# An antibody Fv against acyl carrier protein from Pseudoalteromonas

## The starting interface

The target is acyl carrier protein from Pseudoalteromonas, a small protein that carries growing acyl chains in fatty acid synthesis. The binder is an antibody Fv with a heavy chain (HC) and a light chain (LC), each numbered sequentially. Nothing here is measured in a laboratory: the structures and the verdict on every mutation are computed.

Target sequence: MSVDRGNLTMLFVDTLKINDADLNKSFSESGGNSVLAMKFILRAKKESGLEIPMEWLFNNKPISQLIDDIHDLSL

Starting design, HC and LC variable domains: VH: EVQLVESGGGLVQPGRSLTLSCGASGFTLSDHVMHWVRQAPGKGLEWVSGIRRSSSTTGYADSVKGRFIISRDNAKNSLYLHMRSLTAEDTALYYCAKQRGSRSLLGLALDYWGQGTLVTVSS VL: QSVLTQPPSVSAAPGQKVAISCSGSTSNIGVYSVSWYQQFPGTAPKLLLYDTNKRPSGIPDRFSGSKSGTSATLGITGLQTGDEAVYFCSTIGYGFYAVLFGGGTKLTVL

A model of the two together, with the target as the first chain:
Amino acid sequence: MSVDRGNLTMLFVDTLKINDADLNKSFSESGGNSVLAMKFILRAKKESGLEIPMEWLFNNKPISQLIDDIHDLSL
Amino acid sequence: EVQLVESGGGLVQPGRSLTLSCGASGFTLSDHVMHWVRQAPGKGLEWVSGIRRSSSTTGYADSVKGRFIISRDNAKNSLYLHMRSLTAEDTALYYCAKQRGSRSLLGLALDYWGQGTLVTVSS
Amino acid sequence: QSVLTQPPSVSAAPGQKVAISCSGSTSNIGVYSVSWYQQFPGTAPKLLLYDTNKRPSGIPDRFSGSKSGTSATLGITGLQTGDEAVYFCSTIGYGFYAVLFGGGTKLTVL
Repeated sequence: MSVDRGNLTMLFVDTLKINDADLNKSFSESGGNSVLAMKFILRAKKESGLEIPMEWLFNNKPISQLIDDIHDLSL
Repeated sequence: EVQLVESGGGLVQPGRSLTLSCGASGFTLSDHVMHWVRQAPGKGLEWVSGIRRSSSTTGYADSVKGRFIISRDNAKNSLYLHMRSLTAEDTALYYCAKQRGSRSLLGLALDYWGQGTLVTVSS
Repeated sequence: QSVLTQPPSVSAAPGQKVAISCSGSTSNIGVYSVSWYQQFPGTAPKLLLYDTNKRPSGIPDRFSGSKSGTSATLGITGLQTGDEAVYFCSTIGYGFYAVLFGGGTKLTVL
């Protein structure tokens, strides 16, 4: 399963139940909590083999920046 | 076979500029996060700079911010370090290093290193 | 002084074992795995372990790694004179592509 920005976007949107226009907000600002963070991380591992540190979701970065970070740093 | 070959080191006076090159073979350089790491004579390893794959996002150690610029040329499969305002503290063997590809963002490893190019900053 | 703290030197006789420690913090080793590098005099560093305890091809299983809390350990058993080198620990630094290194531990095999 390839890691691309589209798949990462879908994963955030599905987990948080948000629209693409909200990607300028952080995970927490979009209603994310530790339960949703765990769900996101487990799905990323299962669907793409990605292992993402839990703390990244709580660093107050916009989700769009997290997508860029994950995409550019995973291979 | 993966290889990294650094060049461009030498003796320079303080305040001058120098550009280091790193030629890569056996892999496509732009597909990987690449780093410069330096080692002063008789000292440990110091991360200098990194460049992300694809996006050209760059990072720098505090000691070199504003003075050094990392870049790459995808057509030449080469990485560069442009160094300005050099001081004696920049004297070191400069290594080009490739980050190991991984789907885990819980770790970082430099799986291939060049042999280094020596920069000596002295008056 | 390095963010990651290692003893400056360790020594042991051939055939014995050693442990080399690497002490960090909750913001680095407490979150991220550790890599180890071996450096012989006059040569580039070589990746010895990644993901705390995994060996690249060609690294014998007498090299092992672990971490607990904010500290990591490189274990070497069956010491050989050819293991005499400097060993550096490393982990993810600020910015997610920055690299932290320990100060290095010189291993002497007597």

The modelled site combines acidic and greasy patches. From HC CDR2, R52 forms salt bridges with target D69 and D72 and packs against L73, while R53 hydrogen-bonds to the backbone of target H71 and S74. HC CDR3 runs along the target loop E51 to P53. There, R103 reaches the backbone of target M1 and S48, L105 sits among target W56, I70, L73 and S74, and L106 lies against E51 and P53. The light chain covers the other side, with V31 against target E55, Y32 near P53, E55 and W56, and F96 on W56, K61 and L73.

## LC CDR1 beside E55 and HC CDR3 beside P53

Round 1 tests LC V31K in CDR1. It is predicted to be neutral, and the starting design stays the incumbent. The valine only packs against target E55; the lysine keeps that contact and adds a salt bridge to the same residue. Meanwhile LC Y32 loses its hydrogen bond to target W56, which may offset the gain.

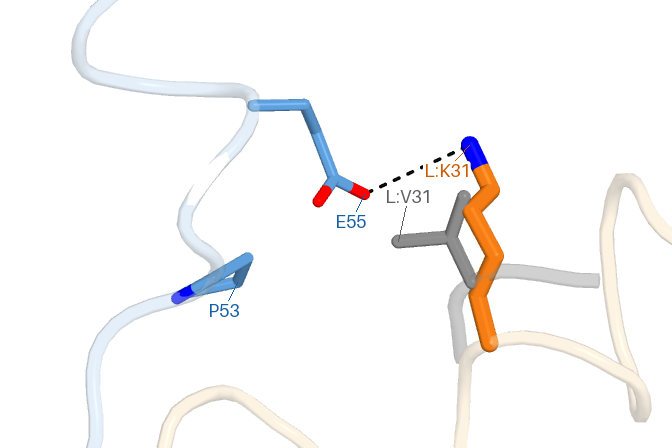
LC V31K beside target P53 and E55, with the old side chain gray, the new one orange and the target residues blue. Throughout, dashed lines are the polar contacts of just the one model drawn; the text goes by what most predictions agree on, which may be fewer bonds.

Round 2 tests HC L106F in CDR3. The modelled interface improves, and L106F is carried forward. The leucine packs on target E51 and P53; the phenylalanine keeps both and also reaches I52. A larger, aromatic side chain probably covers this partly greasy loop more fully.

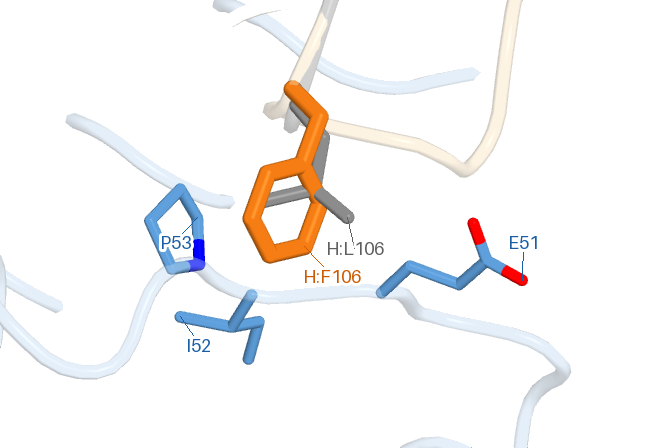
HC L106F beside target E51, I52 and P53.

## HC CDR3 and LC CDR3 around W56 and L73

Round 3 combines HC S104N with LC Y94A and F96M. Computed binding goes up, and all three mutations join the incumbent. HC N104 still packs on target E51 but lacks the serine's hydrogen bond to it, and LC A94 gives up the tyrosine's contact with E55. By contrast, LC F96 has no steady contact in the previous incumbent, whereas M96 packs on target W56, D69 and L73. Those new contacts are a plausible source of the gain, but the three mutations are not separated.

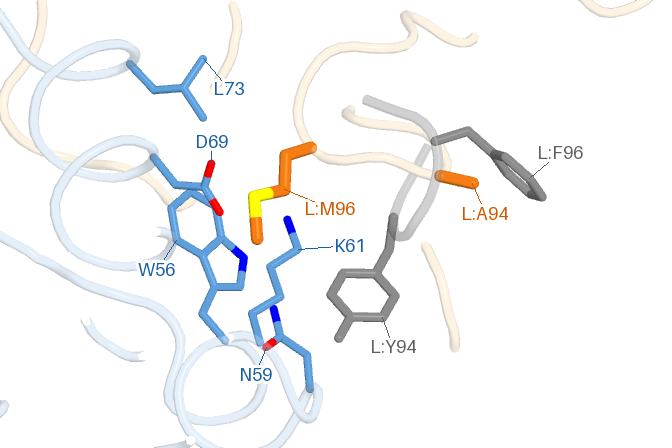
LC F96M and Y94A near target W56, N59, K61, D69 and L73, with the old binder laid onto the new pose.

Round 4 combines HC R103K, L105V and F106V, all in CDR3. The modelled interface deteriorates sharply, and the incumbent is kept. Before the change, R103 hydrogen-bonds to the backbone of target M1 and S48, L105 fills the space by W56, I70 and L73, and F106 covers E51 to P53. The model finds no dependable pose for the variant, so its new contacts cannot be read. Two of the replacements are smaller greasy side chains, which may cover less of the target, but the blame cannot be divided.

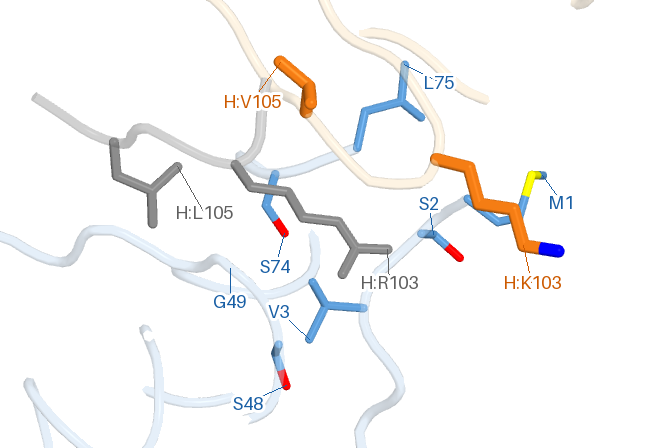
HC R103K and L105V near target M1, S2, V3, S48, G49, S74 and L75, with the variant laid onto the earlier design's pose.

Round 5 tests LC Y97D in CDR3. It is predicted to be beneficial, and D97 enters the incumbent. The tyrosine packs on target L73, while the aspartate hardly meets it. The listed contacts therefore do not explain the gain, which is all the more surprising for an acidic residue facing a target with acidic patches.

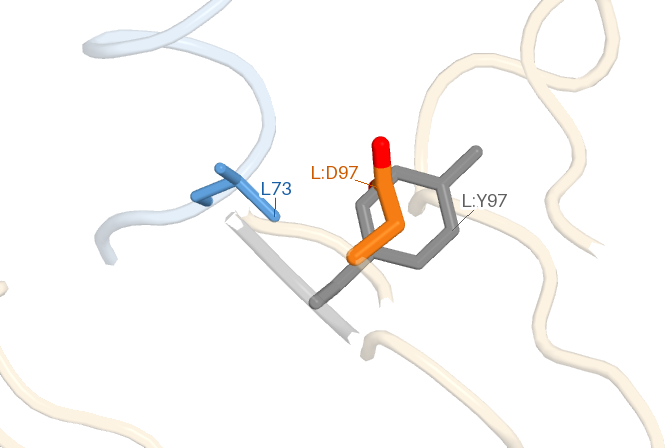
LC Y97D beside target L73.

## HC CDR2 facing D69 and D72

Round 6 combines HC R52S in CDR2 with L105H and F106Y in CDR3. Computed binding drops steeply, and the mutations are discarded. The incumbent's R52 holds target D69 and D72 through salt bridges, L105 lies in the greasy patch around W56 and L73, and F106 covers the E51 to P53 loop. With the variant's placement uncertain, nothing can be said about replacement contacts. Losing a positive charge opposite two acids is one likely cost, though this round cannot isolate it.

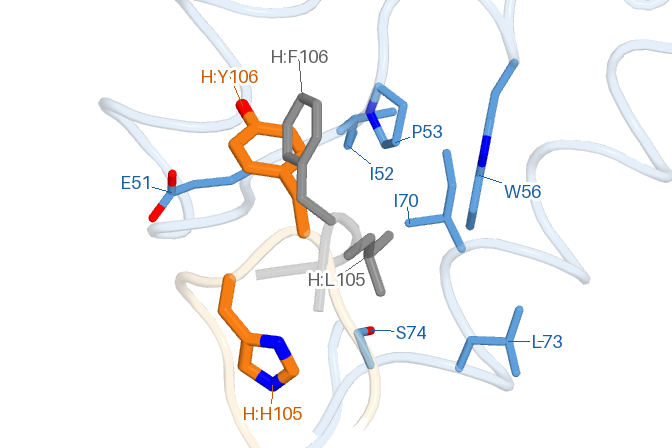
HC L105H and F106Y near target E51, I52, P53, W56, I70, L73 and S74, with the variant laid onto the earlier design's pose.

Round 7 tests HC R52S alone. It is predicted to be strongly deleterious, so R52 stays. The serine touches only target D72, and both salt bridges vanish. HC S56 and T57 pick up hydrogen bonds to D72 and D69, while LC V31 loses E55 and LC M96 loses D69. The neighbors' new polar contacts apparently do not make up for the missing positive charge.

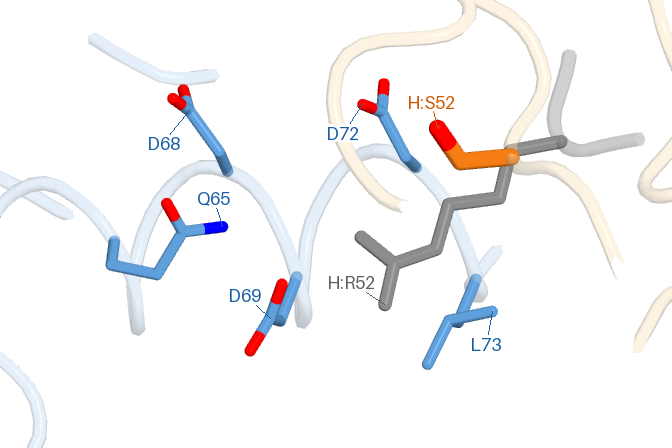
HC R52S near target Q65, D68, D69, D72 and L73.

## HC L105 and the light-chain edge

Round 8 tests HC L105M in CDR3. The modelled interface deteriorates, and the leucine is retained. Both residues share a backbone-to-backbone hydrogen bond with target E51 and pack on W56, L73 and S74. Methionine gains contact with E51 and I52 but loses I70. Since the side chains are similar in size and polarity, the changed contacts offer only a partial explanation.

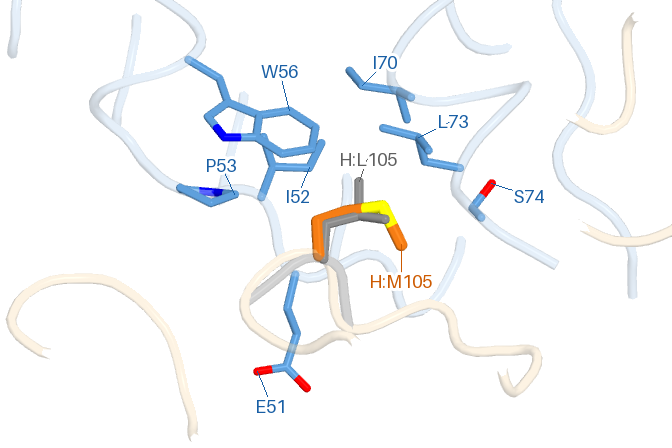
HC L105M near target E51, I52, P53, W56, I70, L73 and S74.

Round 9 combines HC N104D with LC Y32A and D97G. Computed binding falls heavily, and the incumbent stands. HC N104 packs on target E51, where an aspartate would add like charge. LC Y32 packs on P53 and hydrogen-bonds to W56, neither of which alanine's small side chain can reproduce. LC D97 contributes little direct contact. Any of these changes could matter, and the model gives no reliable pose with which to choose between them.

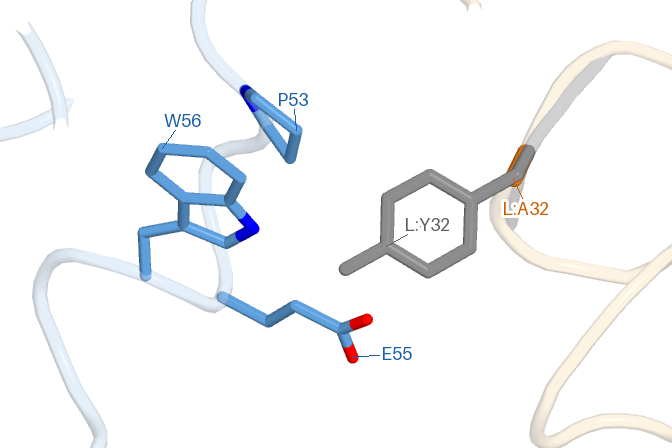
LC Y32A near target P53, E55 and W56, with the variant laid onto the earlier design's pose.

Round 10 tests LC V31I in CDR1. It is predicted to be neutral, and the valine remains. Both side chains pack on target E55, so one extra carbon on a greasy residue seems to add little here.

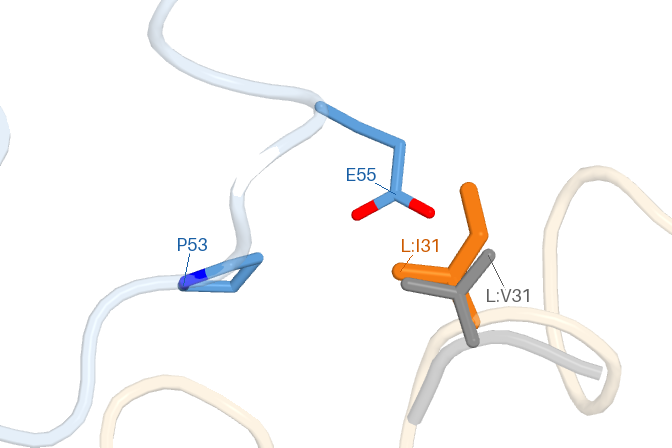
LC V31I beside target P53 and E55.

## HC CDR2 by the target's last helix

Round 11 tests HC R53D. The modelled interface worsens dramatically, and R53 is kept. This arginine packs on target S2 and D72, and its side chain hydrogen-bonds to the backbone of H71 and S74. Aspartate is shorter and brings negative charge near D72, a likely source of repulsion. The variant's own contacts remain unresolved.

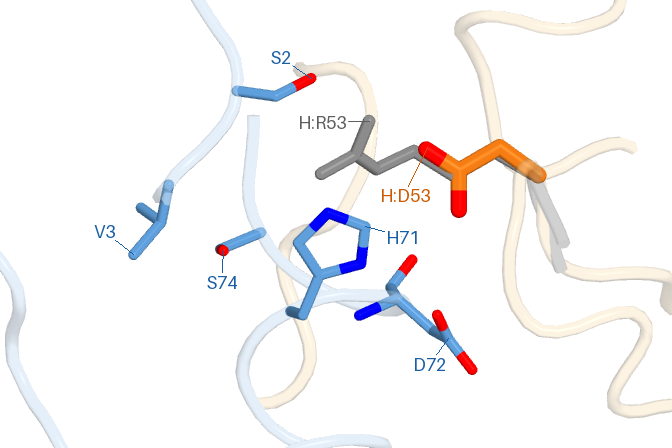
HC R53D near target S2, V3, H71, D72 and S74, with the variant laid onto the earlier design's pose.

Round 12 combines HC R52T in CDR2, HC F106I in CDR3 and LC Y32S in CDR1. Together they are predicted to be highly deleterious, and none is adopted. The incumbent's R52 pairs with target D69 and D72, F106 packs along E51 to P53, and LC Y32 meets P53 and W56. Threonine cannot supply R52's charge, which fits the loss seen with R52S alone. The shares of F106I and Y32S stay unknown, and no trustworthy pose emerges.

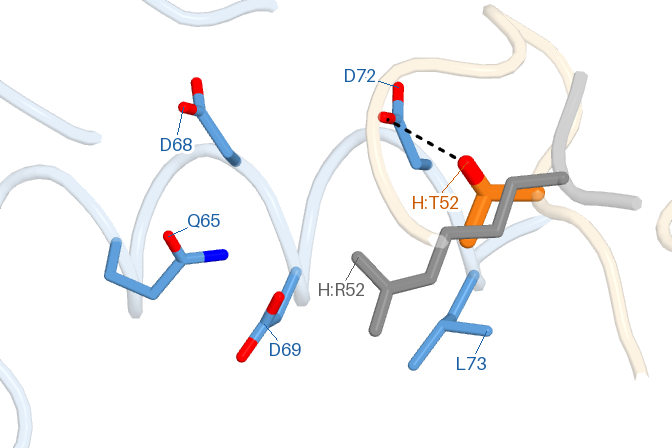
HC R52T near target Q65, D68, D69, D72 and L73.

Round 13 combines HC R53N and S54Y in CDR2 with L105W in CDR3. Computed binding goes down by a large margin, and the incumbent is unchanged. R53 holds the backbone of target H71 and S74, S54 makes only slight contact with D72, and L105 fits among W56, I70, L73 and S74. Tryptophan is much bulkier than leucine and may not fit that space, but the mutations are not separated and the predicted pose is unreliable.

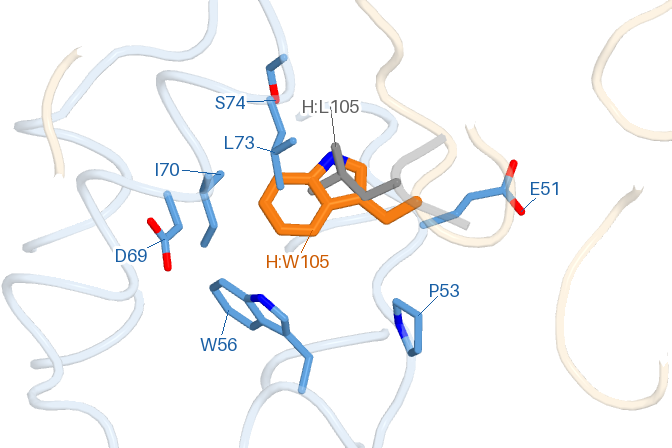
HC L105W near target E51, P53, W56, D69, I70, L73 and S74.

## HC CDR3 and LC CDR3 against the greasy patches

Round 14 tests HC F106E. It is predicted to be severely deleterious, and the phenylalanine stays. F106 packs on target E51, I52 and P53. Glutamate replaces that aromatic surface with a negative charge close to E51, so repulsion and lost greasy contact both probably count against it. The model does not settle on a pose.

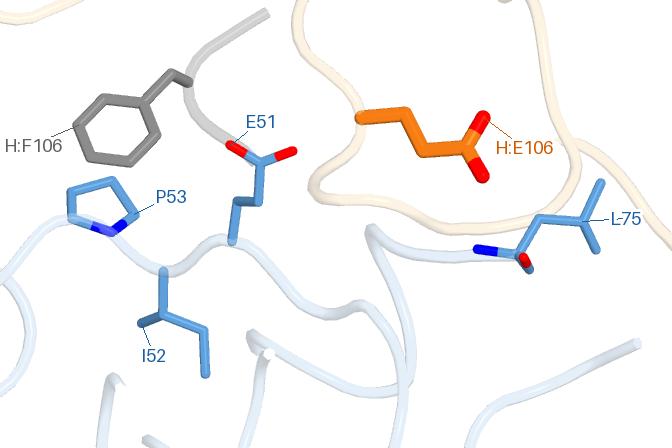
HC F106E near target E51, I52, P53 and L75, with the variant laid onto the earlier design's pose.

Round 15 tests LC M96N in CDR3. The modelled interface deteriorates, and M96 is retained. The methionine packs on target W56, D69 and L73; the asparagine keeps only W56. HC R53 gains contact with L75, evidently without compensating. A shorter, polar side chain is likely a poorer partner for this greasy patch.

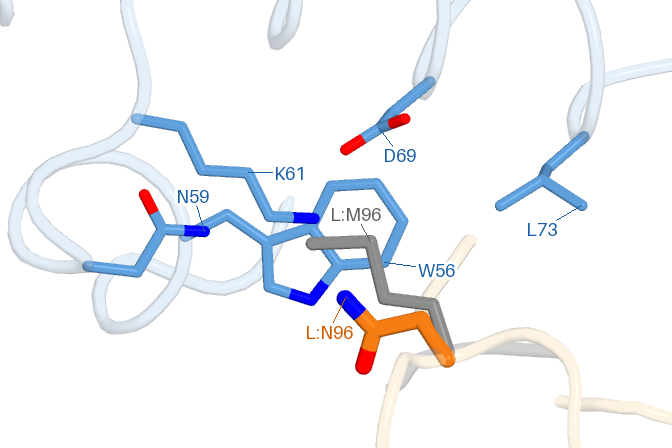
LC M96N near target W56, N59, K61, D69 and L73.

Round 16 tests HC L105V alone. Computed binding drops sharply, and L105 remains. The leucine packs on target W56, I70, L73 and S74. Valine is also greasy but smaller, so it probably fills the space less well, although the variant's pose is too uncertain to show this.

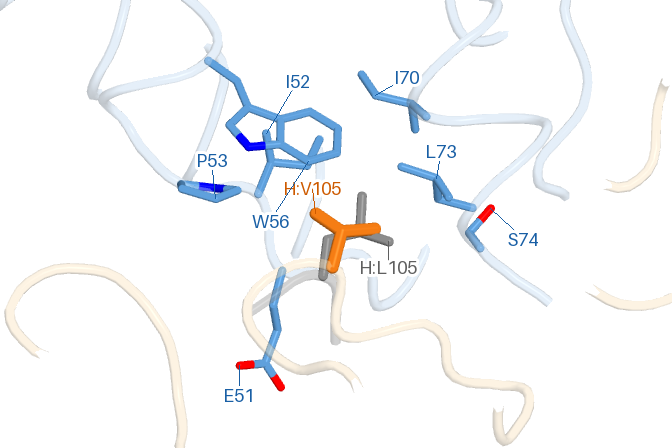
HC L105V near target E51, I52, P53, W56, I70, L73 and S74.

Round 17 combines HC R52K and R53Y in CDR2 with LC V31K in CDR1. The modelled interface is badly weakened, and the incumbent holds. Lysine preserves the positive charge opposite target D69 and D72, while tyrosine removes it at HC 53, beside D72. LC V31K is neutral on the starting design, which makes it a less obvious culprit, but its effect may differ here. With no firm pose, the cause stays open.

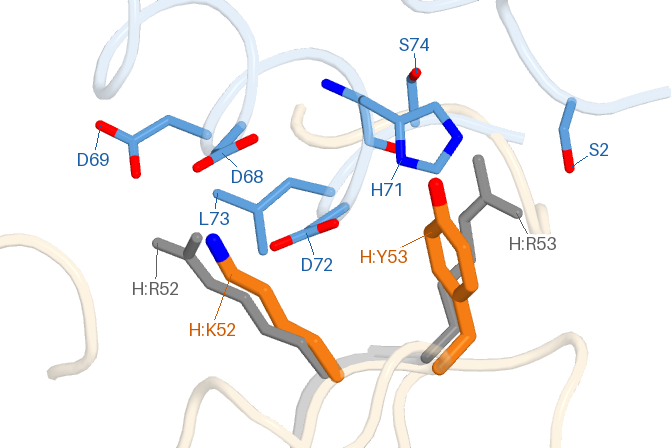
HC R52K and R53Y near target S2, D68, D69, H71, D72, L73 and S74, with the variant laid onto the earlier design's pose.

## The best design

The best design is the incumbent set in round 5. It carries HC S104N and L106F with LC Y94A, F96M and Y97D, and its modelled interface is far better than that of the starting design.

Final design, HC and LC variable domains: VH: EVQLVESGGGLVQPGRSLTLSCGASGFTLSDHVMHWVRQAPGKGLEWVSGIRRSSSTTGYADSVKGRFIISRDNAKNSLYLHMRSLTAEDTALYYCAKQRGSRNLFGLALDYWGQGTLVTVSS VL: QSVLTQPPSVSAAPGQKVAISCSGSTSNIGVYSVSWYQQFPGTAPKLLLYDTNKRPSGIPDRFSGSKSGTSATLGITGLQTGDEAVYFCSTIGAGMDAVLFGGGTKLTVL

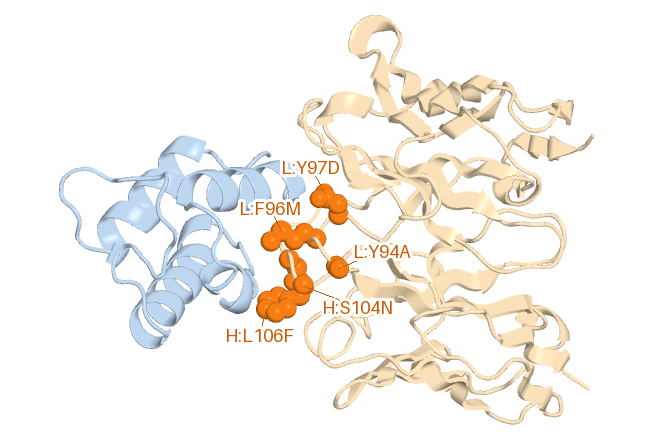
The whole final complex, with the target pale blue, the binder pale orange and the side chains that differ from the start shown as orange spheres.

## What this target wants from a binder

The predictions favor arginine at HC 52, facing target D69 and D72. Serine alone is costly there, and the combinations containing serine, threonine or lysine also fail. They favor arginine at HC 53 too: aspartate alone is strongly disfavored, while asparagine and tyrosine are tried only in company.

In HC CDR3, the predictions favor leucine at 105, against target W56, I70 and L73. Methionine is worse and valine far worse, so greasiness alone is not enough. At 106, phenylalanine beats leucine along E51 to P53, and glutamate is to be avoided. HC R103 looks important from its contacts, but its lysine replacement is never tested alone.

On the light chain, methionine at 96 is favored over asparagine beside W56 and L73. Y32 has useful contacts but no isolated test. Position 31 is forgiving, since isoleucine and lysine are each neutral alone. Acidic residues look risky near E51 and D72, yet LC D97 is predicted to help, so that caution belongs to particular positions rather than to the whole surface.